Client: Which surface does this minibinder cover? The target is a cyclophilin-like domain-containing protein from Streptococcus constellatus.

Target sequence: MQLTINGQIITVDWADNPTVTALYNQVKNQPIEIKVRDYASMEKVGKLPETLPSSNEQISTDAGDITLYNGRDLAFYYNPNNYSLTPIGKIQGMSKDEIRRLLTSQKEMTVRFSSTD

Starting binder: MSYEERLAILVAENQRLLRRLQELKRRLAAAGGDDPEIKAEIASVEAELQEVVDRMFRLAREHEAWEESQ

Here is the predicted structure of the unmutated complex.
């Protein structure tokens, strides 16, 4: 499964849980493309087209964490938080400062999940 | 009070609690990871964080609904 943010390929260490499996199965049938916007100077957030099952854990997030709130609100963190969320993945190959610069570069960004098959 | 002012208040409280949580976790590690009083304080701060973040999400939904109604 491949992630792009504004067309940039992002390497992700995907979480191992039923929620990520469900996401992969949807993406395998059809790519998902959503708009994400800043929330509270901590994260870019957007809504998935369909609600996924939740696999909530108490998470201390930081720059590079990708999470799902209430099965539908997808978040890309660039500053810390602590909350019960579903882990989706962690961005790899970028420093925290690079992730922060990427995720704050525009008010609205396009996120795309696609199959690597 | 405006959406931005309400959000700023919640963000400030969220940041204060996150700093407190980090401090408590450092103190717990320094105490060998098994201090019941520090553990109880951590649980209390985590409960407060749950409440603050719940309010932040609720505020976001209310604002989104207001925008859609304009």
């Amino acid at each position: 499964m491949q992630l792009t943010i504004n067309g940039q390929i992002i390497t992700v260490d995907w979480a191992d849980n039923p929620t990520v499996t469900a996401l992969y199965n949807q993406v395998k049938n059809q790519p998902i493309e959503i708009k994400v916007r800043d929330y509270a100077s901590m994260e870019k957030v957007g809504k998935l087209p369909e609600t996924l099952p939740s696999s909530n854990e108490q998470i201390s997030t930081d720059a590079g964490d990708i999470t799902l709130y209430n099965g539908r609100d997808l978040a890309f963190y660039y500053n810390p938080n602590n909350y019960s969320l579903t882990p989706i993945g962690k961005i790899q190959g970028m420093s925290k400062d690079e992730i922060r610069r990427l995720l704050t570069s525009q008010k609205e960004m396009t996120v795309r999940f696609s199959s690597t098959d | 009070m405006s959406y931005e002012e309400r959000l700023a208040i919640l963000v400030a409280e969220n940041q204060r609690l996150l700093r407190r949580l980090q401090e408590l976790k450092r103190r717990l590690a320094a105490a060998g990871g098994d201090d019941p009083e520090i553990k109880a304080e951590i649980a209390s701060v985590e409960a407060e964080l749950q409440e603050v973040v719940d309010r932040m999400f609720r505020l976001a939904r209310e604002h989104e609904a207001w925008e859609e109604s304009q």

Consultant: It covers a patch of strands and loops, including the target's Tyr39, Tyr69 and Tyr83 and the neighboring Asn81 and Asn82. The binder's first helix meets the asparagines and the target's Ala40, while its second lies across the tyrosines. All structures and outcomes here come from computational predictions of the interface, not from measurements.

Client: The first trial changes Val53 to Thr, in the second helix.

Consultant: It ranks about the same, so the starting design remains the parent sequence. Threonine keeps valine's contact with the target's Tyr83 and adds a hydrogen bond to Asn81. The binder's Met56 loses its backbone hydrogen bond to the target's Tyr39, perhaps offsetting that gain.

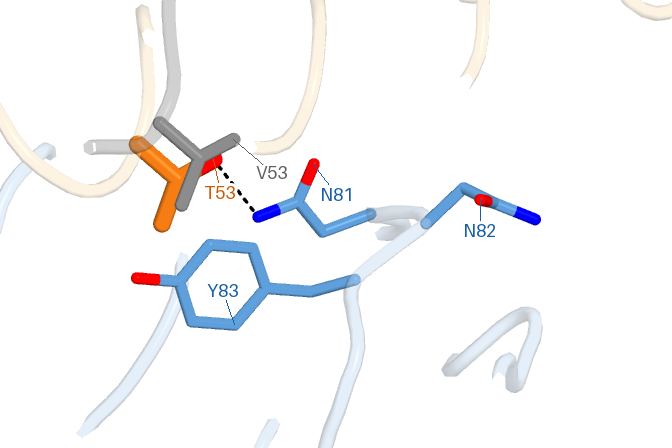
Val53 to Thr near the target's Asn81 and Tyr83, with the old side chain gray, the new orange and target residues blue. The close-ups each come from a single predicted structure, whose polar contacts are dashed; the text counts only contacts that most of the models share.

Client: What about Gln15 to Arg, in the first helix?

Consultant: Computed binding goes up sharply, and this becomes the parent sequence. Glutamine grazes the target's Met42, whereas the longer arginine brushes Ser41 and Asn79. The binder's Phe57 also picks up the target's Met42, but these small shifts hardly explain so large a gain.

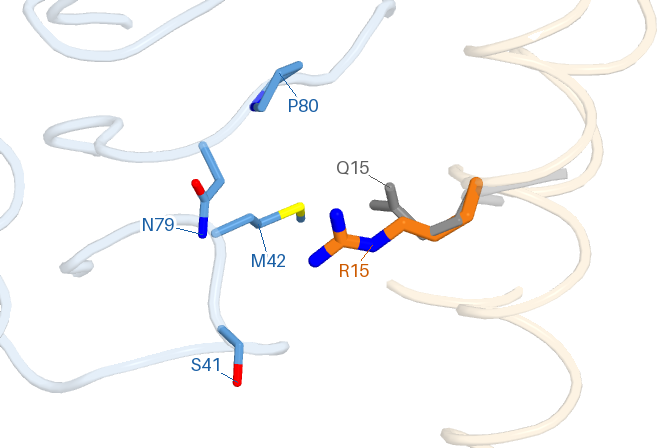
Gln15 to Arg beside the target's Ser41, Met42, Asn79 and Pro80.

Client: And Glu46 to Tyr, Met56 to Leu and Phe57 to Gly?

Consultant: That variant ranks far lower and cannot be placed reliably on the target. Glycine removes a ring that touches the target's Met42 and all three tyrosines, and it tends to destabilize helices. That is a likely cause, though the substitutions aren't separated.

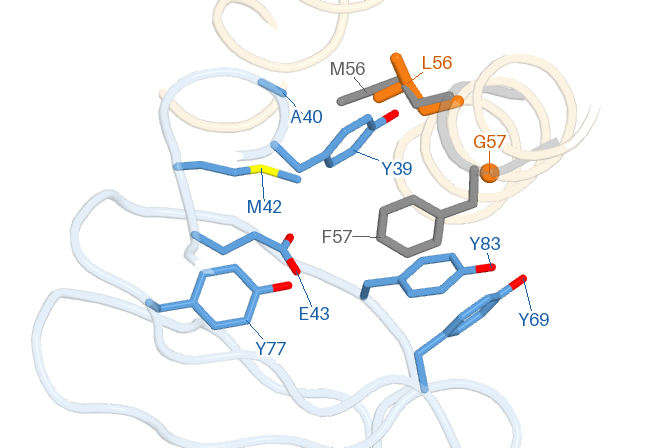
Phe57 to Gly and Met56 to Leu, overlaid on the parent pose near the target's Tyr39, Tyr69 and Tyr83.

Client: Leu7 to Met, Lys25 to Ala and Arg61 to Leu?

Consultant: It is predicted to bind far worse, with no dependable placement. In the parent sequence, Leu7 touches the target's Tyr39, while Lys25 and Arg61 hydrogen-bond to its Ser60 and Tyr69. Alanine and leucine side chains cannot make those bonds.

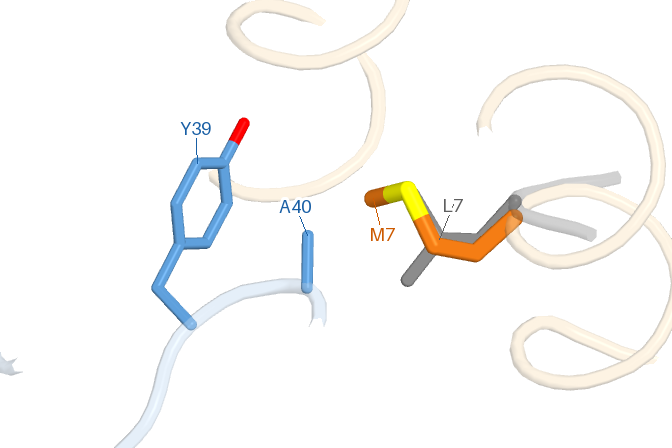
Leu7 to Met beside the target's Tyr39 and Ala40.

Client: How about Gln50 to Asn with Phe57 to His?

Consultant: The pair ranks higher and is carried forward. The shorter asparagine still touches the target's Tyr83 and bonds to the Ser84 backbone, and it adds a hydrogen bond to Gln58. Histidine keeps a ring against the target's Tyr69 and Tyr83 but releases Tyr39 and Met42. Either substitution could supply the gain.

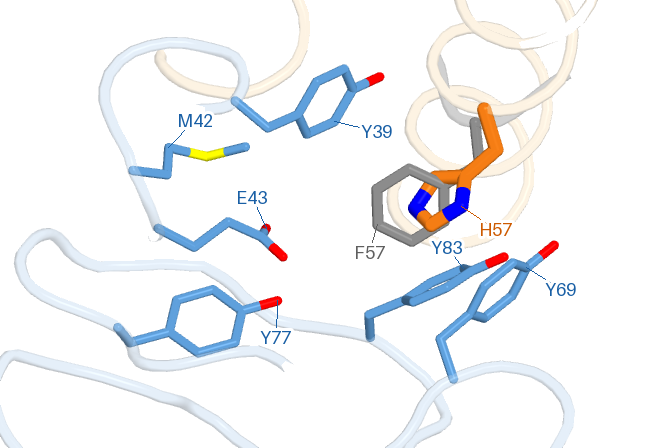
Phe57 to His among the target's Tyr39, Glu43, Tyr69 and Tyr83.

Client: Then Leu18 to Gln, Glu46 to Lys and His57 to Lys?

Consultant: Computed binding drops steeply, and the pose becomes uncertain. Together these alter the leucine covering the target's Asn81 and Asn82, reverse the charge beside its Gln58, and remove the ring between its tyrosines. No single cause can be assigned.

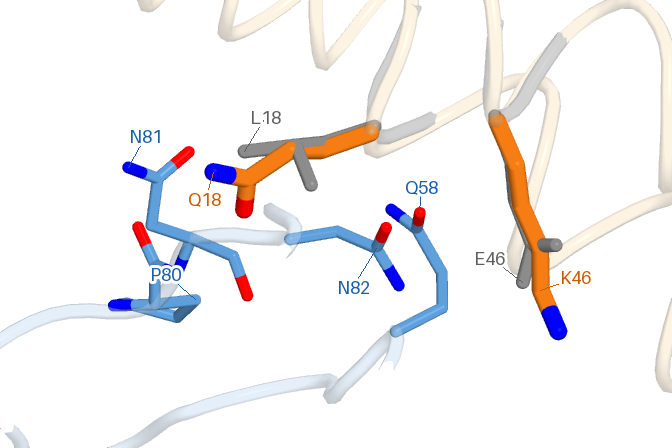
Leu18 to Gln and Glu46 to Lys, overlaid on the parent pose near the target's Gln58, Asn81 and Asn82.

Client: Glu46 to Asp, Leu49 to Tyr and His57 to Ser?

Consultant: This ranks far lower, without a trustworthy pose. Tyrosine may crowd the target's Asn82, where Leu49 rests, while aspartate and serine may be too short to reach the target's Gln58 and tyrosines, respectively.

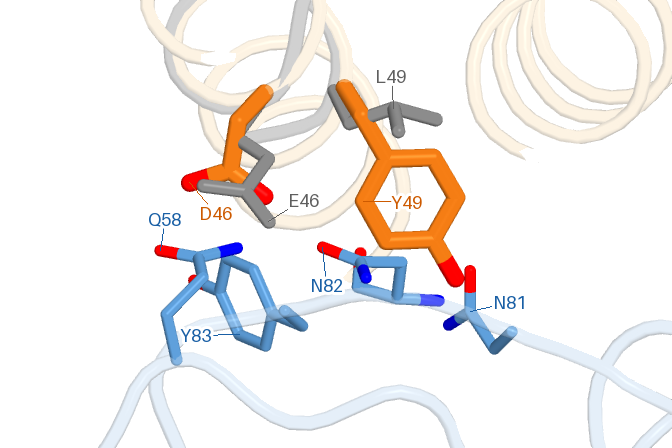
Glu46 to Asp and Leu49 to Tyr, overlaid on the parent pose near the target's Gln58 and Asn82.

Client: What do Asn14 to Tyr, Lys25 to Gln and Asp54 to Leu do?

Consultant: They are predicted to bind much worse, leaving the binder's position unresolved. The original residues hydrogen-bond to the target's Asn81, Ser60 and Tyr83, respectively, so disrupting those bonds together is a plausible cause.

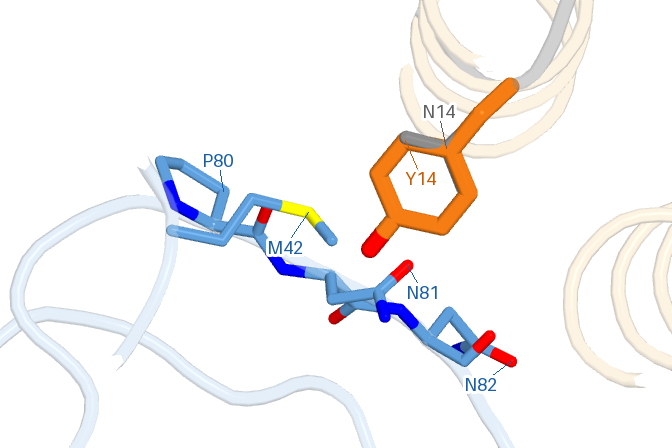
Asn14 to Tyr, overlaid on the parent pose near the target's Pro80 and Asn81.

Client: Leu18 to Thr with His57 to Val?

Consultant: Computed binding goes down a long way. Threonine loses leucine's hold on the target's Asn81 and Asn82 and only skims Pro80. Valine reaches the target's Tyr69 but not Tyr83. Both replacements seem too short.

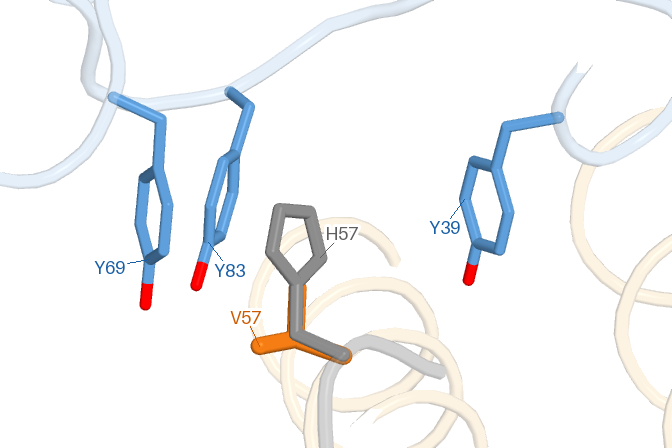
His57 to Val near the target's Tyr39, Tyr69 and Tyr83.

Client: Glu51 to Val, on its own?

Consultant: The ranking is essentially unchanged, and the parent sequence stays. Neither side chain makes lasting contact with the target, which probably explains the tolerance.

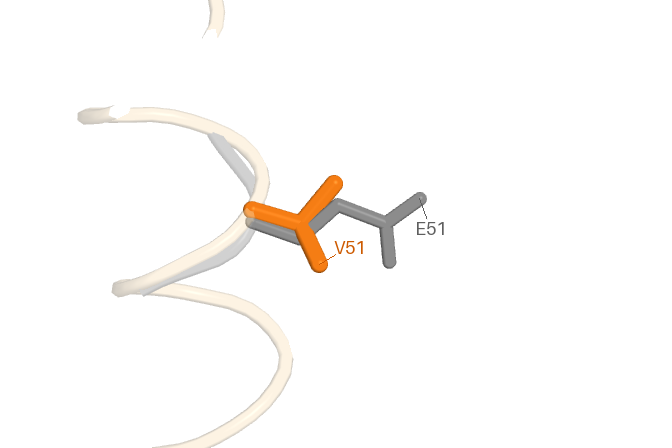
Glu51 to Val, with no target residue close enough to draw.

Client: Next, Gln22 to Ala, Glu46 to Phe and Val53 to Thr?

Consultant: This is predicted to bind far better and becomes the parent sequence. Phenylalanine spans the target's Gln58 and Asn82, where glutamate touches only Gln58, and a flat ring suits their flat amide groups. Thr53 bonds to the target's Asn81, and the binder's His57 gains a hydrogen bond to the target's Glu43. Position 22 stays out of contact. Thr53 alone was neutral earlier, so Phe46 is a plausible contributor, though it isn't isolated.

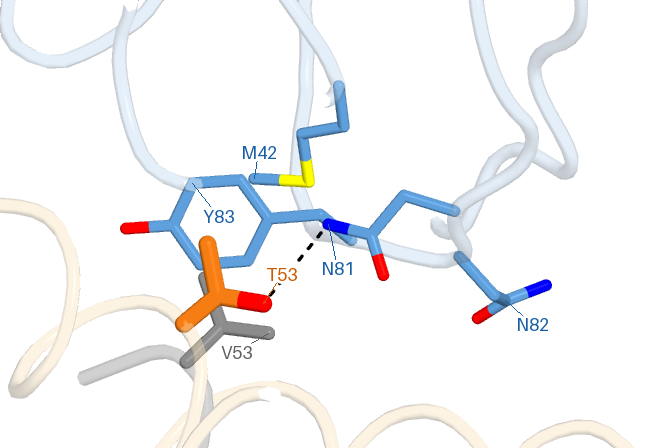
Val53 to Thr beside the target's Met42, Asn81, Asn82 and Tyr83.

Client: And Thr53 to Ile?

Consultant: It ranks far lower. Isoleucine still touches the target's Tyr83 but loses the Asn81 bond, and the binder's Met56 shifts from the target's Ala40 and Met42 to Tyr39. Valine lacks that bond too, yet matched threonine earlier, so isoleucine's shape may also fit poorly.

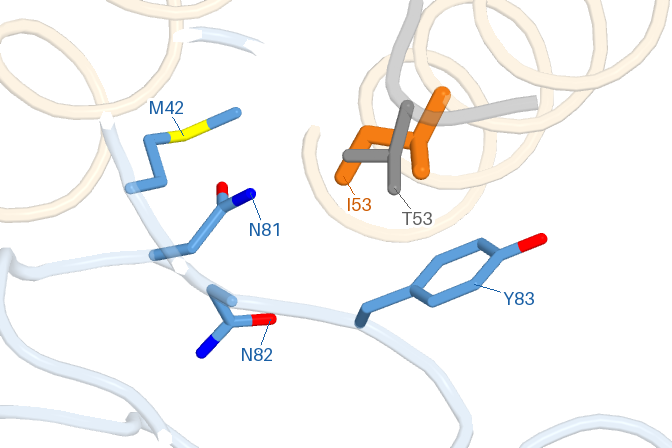
Thr53 to Ile near the target's Asn81 and Tyr83.

Client: Leu49 to Ala with Arg61 to Lys?

Consultant: Computed binding falls heavily, and no convincing pose emerges. Alanine probably leaves a gap over the target's Asn82. Lysine keeps the charge but lacks the flat end group of arginine, which lies against the target's Tyr39. Either could matter.

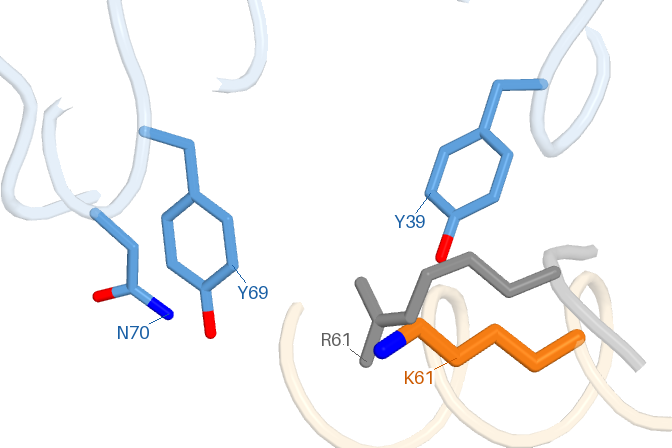
Arg61 to Lys near the target's Tyr39, Tyr69 and Asn70.

Client: Phe46 to Ile and Glu67 to Gln?

Consultant: That pair ranks lower. Isoleucine keeps the target's Gln58 but loses Asn82. Near the binder's C-terminus, neutral glutamine gives up glutamate's salt bridges with the target's Arg37 and Lys107. Both losses could contribute.

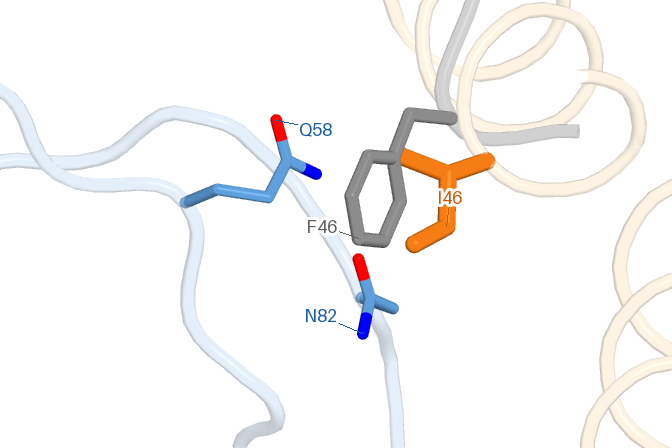
Phe46 to Ile beside the target's Gln58 and Asn82.

Client: What happens with Arg61 to Pro?

Consultant: It is predicted to bind far worse. Contact with the target's Tyr39 disappears here, and the binder's His57 and Glu64 lose their hydrogen bonds to the target's Glu43 and Tyr39. Proline probably distorts the helix, spreading the damage.

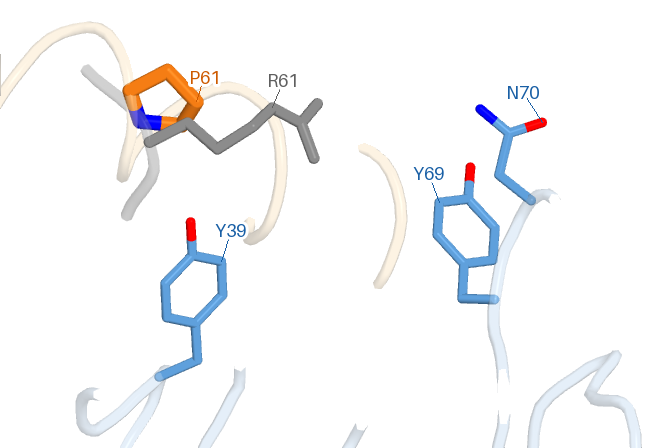
Arg61 to Pro near the target's Tyr39, Tyr69 and Asn70.

Client: Val11 to Ile with Lys25 to Arg?

Consultant: Computed binding holds about level, so neither is kept. Isoleucine rests on the target's Ala40 as valine does. Arginine hydrogen-bonds to the target's Ser60, which lysine now only grazes, without evident net benefit.

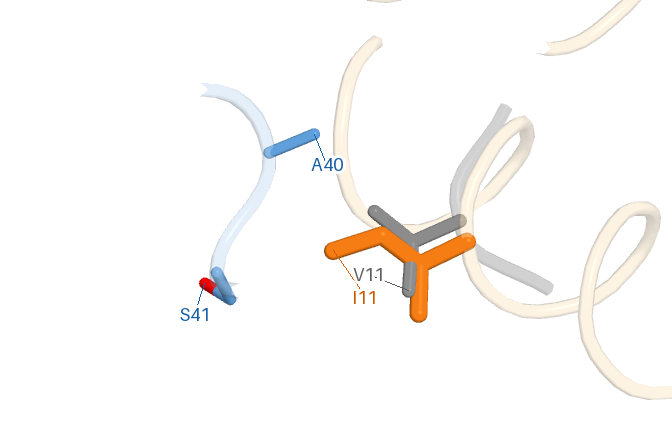
Val11 to Ile beside the target's Ala40 and Ser41.

Client: Leu49 to Met and Thr53 to Tyr?

Consultant: The design ranks lower. Methionine keeps the target's Asn82 and adds Tyr83, while the new tyrosine trades the Asn81 bond for bonds to the target's Glu43 and Tyr77. However, the binder's Asn50 and Asp54 lose hold of the target's Tyr83, suggesting that the added bulk displaces useful contacts.

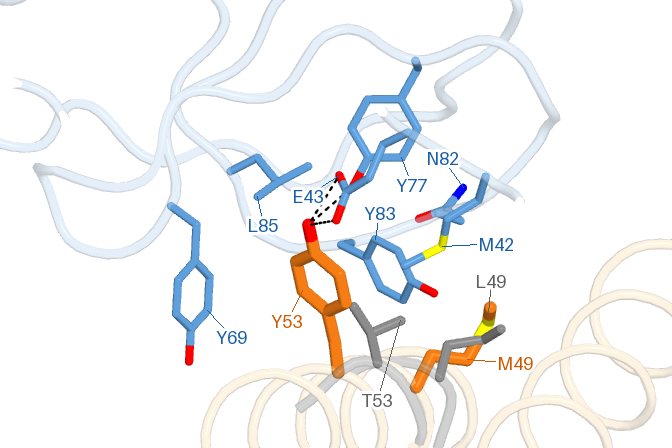
Thr53 to Tyr and Leu49 to Met near the target's Glu43, Tyr77, Asn82 and Tyr83.

Client: And Asn50 to Ile?

Consultant: Computed binding goes down sharply. Isoleucine touches the target's Tyr83 and Ser84 but cannot make asparagine's hydrogen bonds to Gln58 and the Ser84 backbone. This spot appears to need a polar side chain.

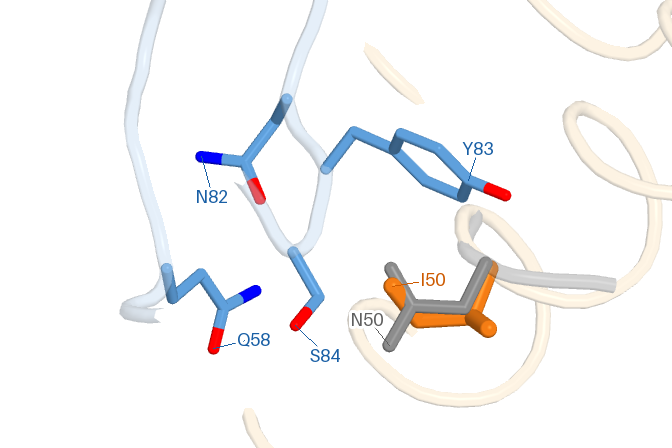
Asn50 to Ile among the target's Gln58, Tyr83 and Ser84.

Client: Which design is best overall?

Consultant: The one carrying Gln15 to Arg, Gln22 to Ala, Glu46 to Phe, Gln50 to Asn, Val53 to Thr and Phe57 to His. It ranks far higher than the start, with a confidently predicted interface.

Final sequence: MSYEERLAILVAENRRLLRRLAELKRRLAAAGGDDPEIKAEIASVFAELNEVTDRMHRLAREHEAWEESQ

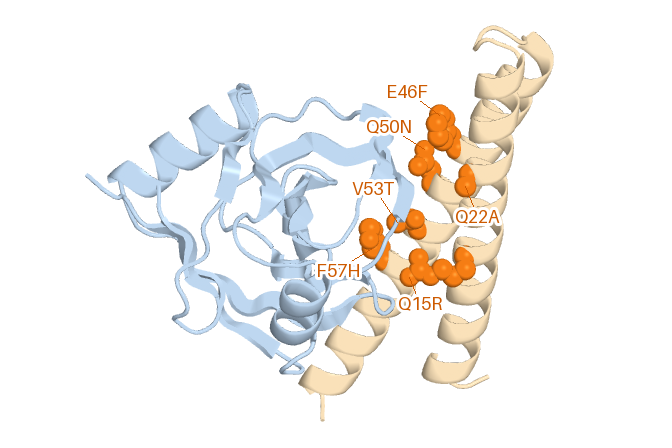
The final complex, target pale blue and binder pale orange, with side chains that differ from the start as orange spheres.

Client: So what does this target want from a binder?

Consultant: The predictions favor arginine at binder position 15, which in the final model bonds to the target's Pro80 backbone. They favor Asn50 bridging the target's Gln58 and Ser84, and a compact Thr53 between its Asn81 and Tyr83.

Evidence from grouped substitutions is less certain. It favors the binder's Leu18, Leu49 and Phe46 around the target's Asn82, and a ring at binder position 57 among the tyrosines. It also supports the binder's Asn14 and Asp54 as hydrogen-bond partners, Arg61 against the target's Tyr39, and Glu67 facing the target's Arg37 and Lys107.

Avoid isoleucine at binder positions 50 and 53 and proline at 61, and be wary of shortening 18, 49 or 57 or adding bulk that disturbs contacts with the target's Tyr83.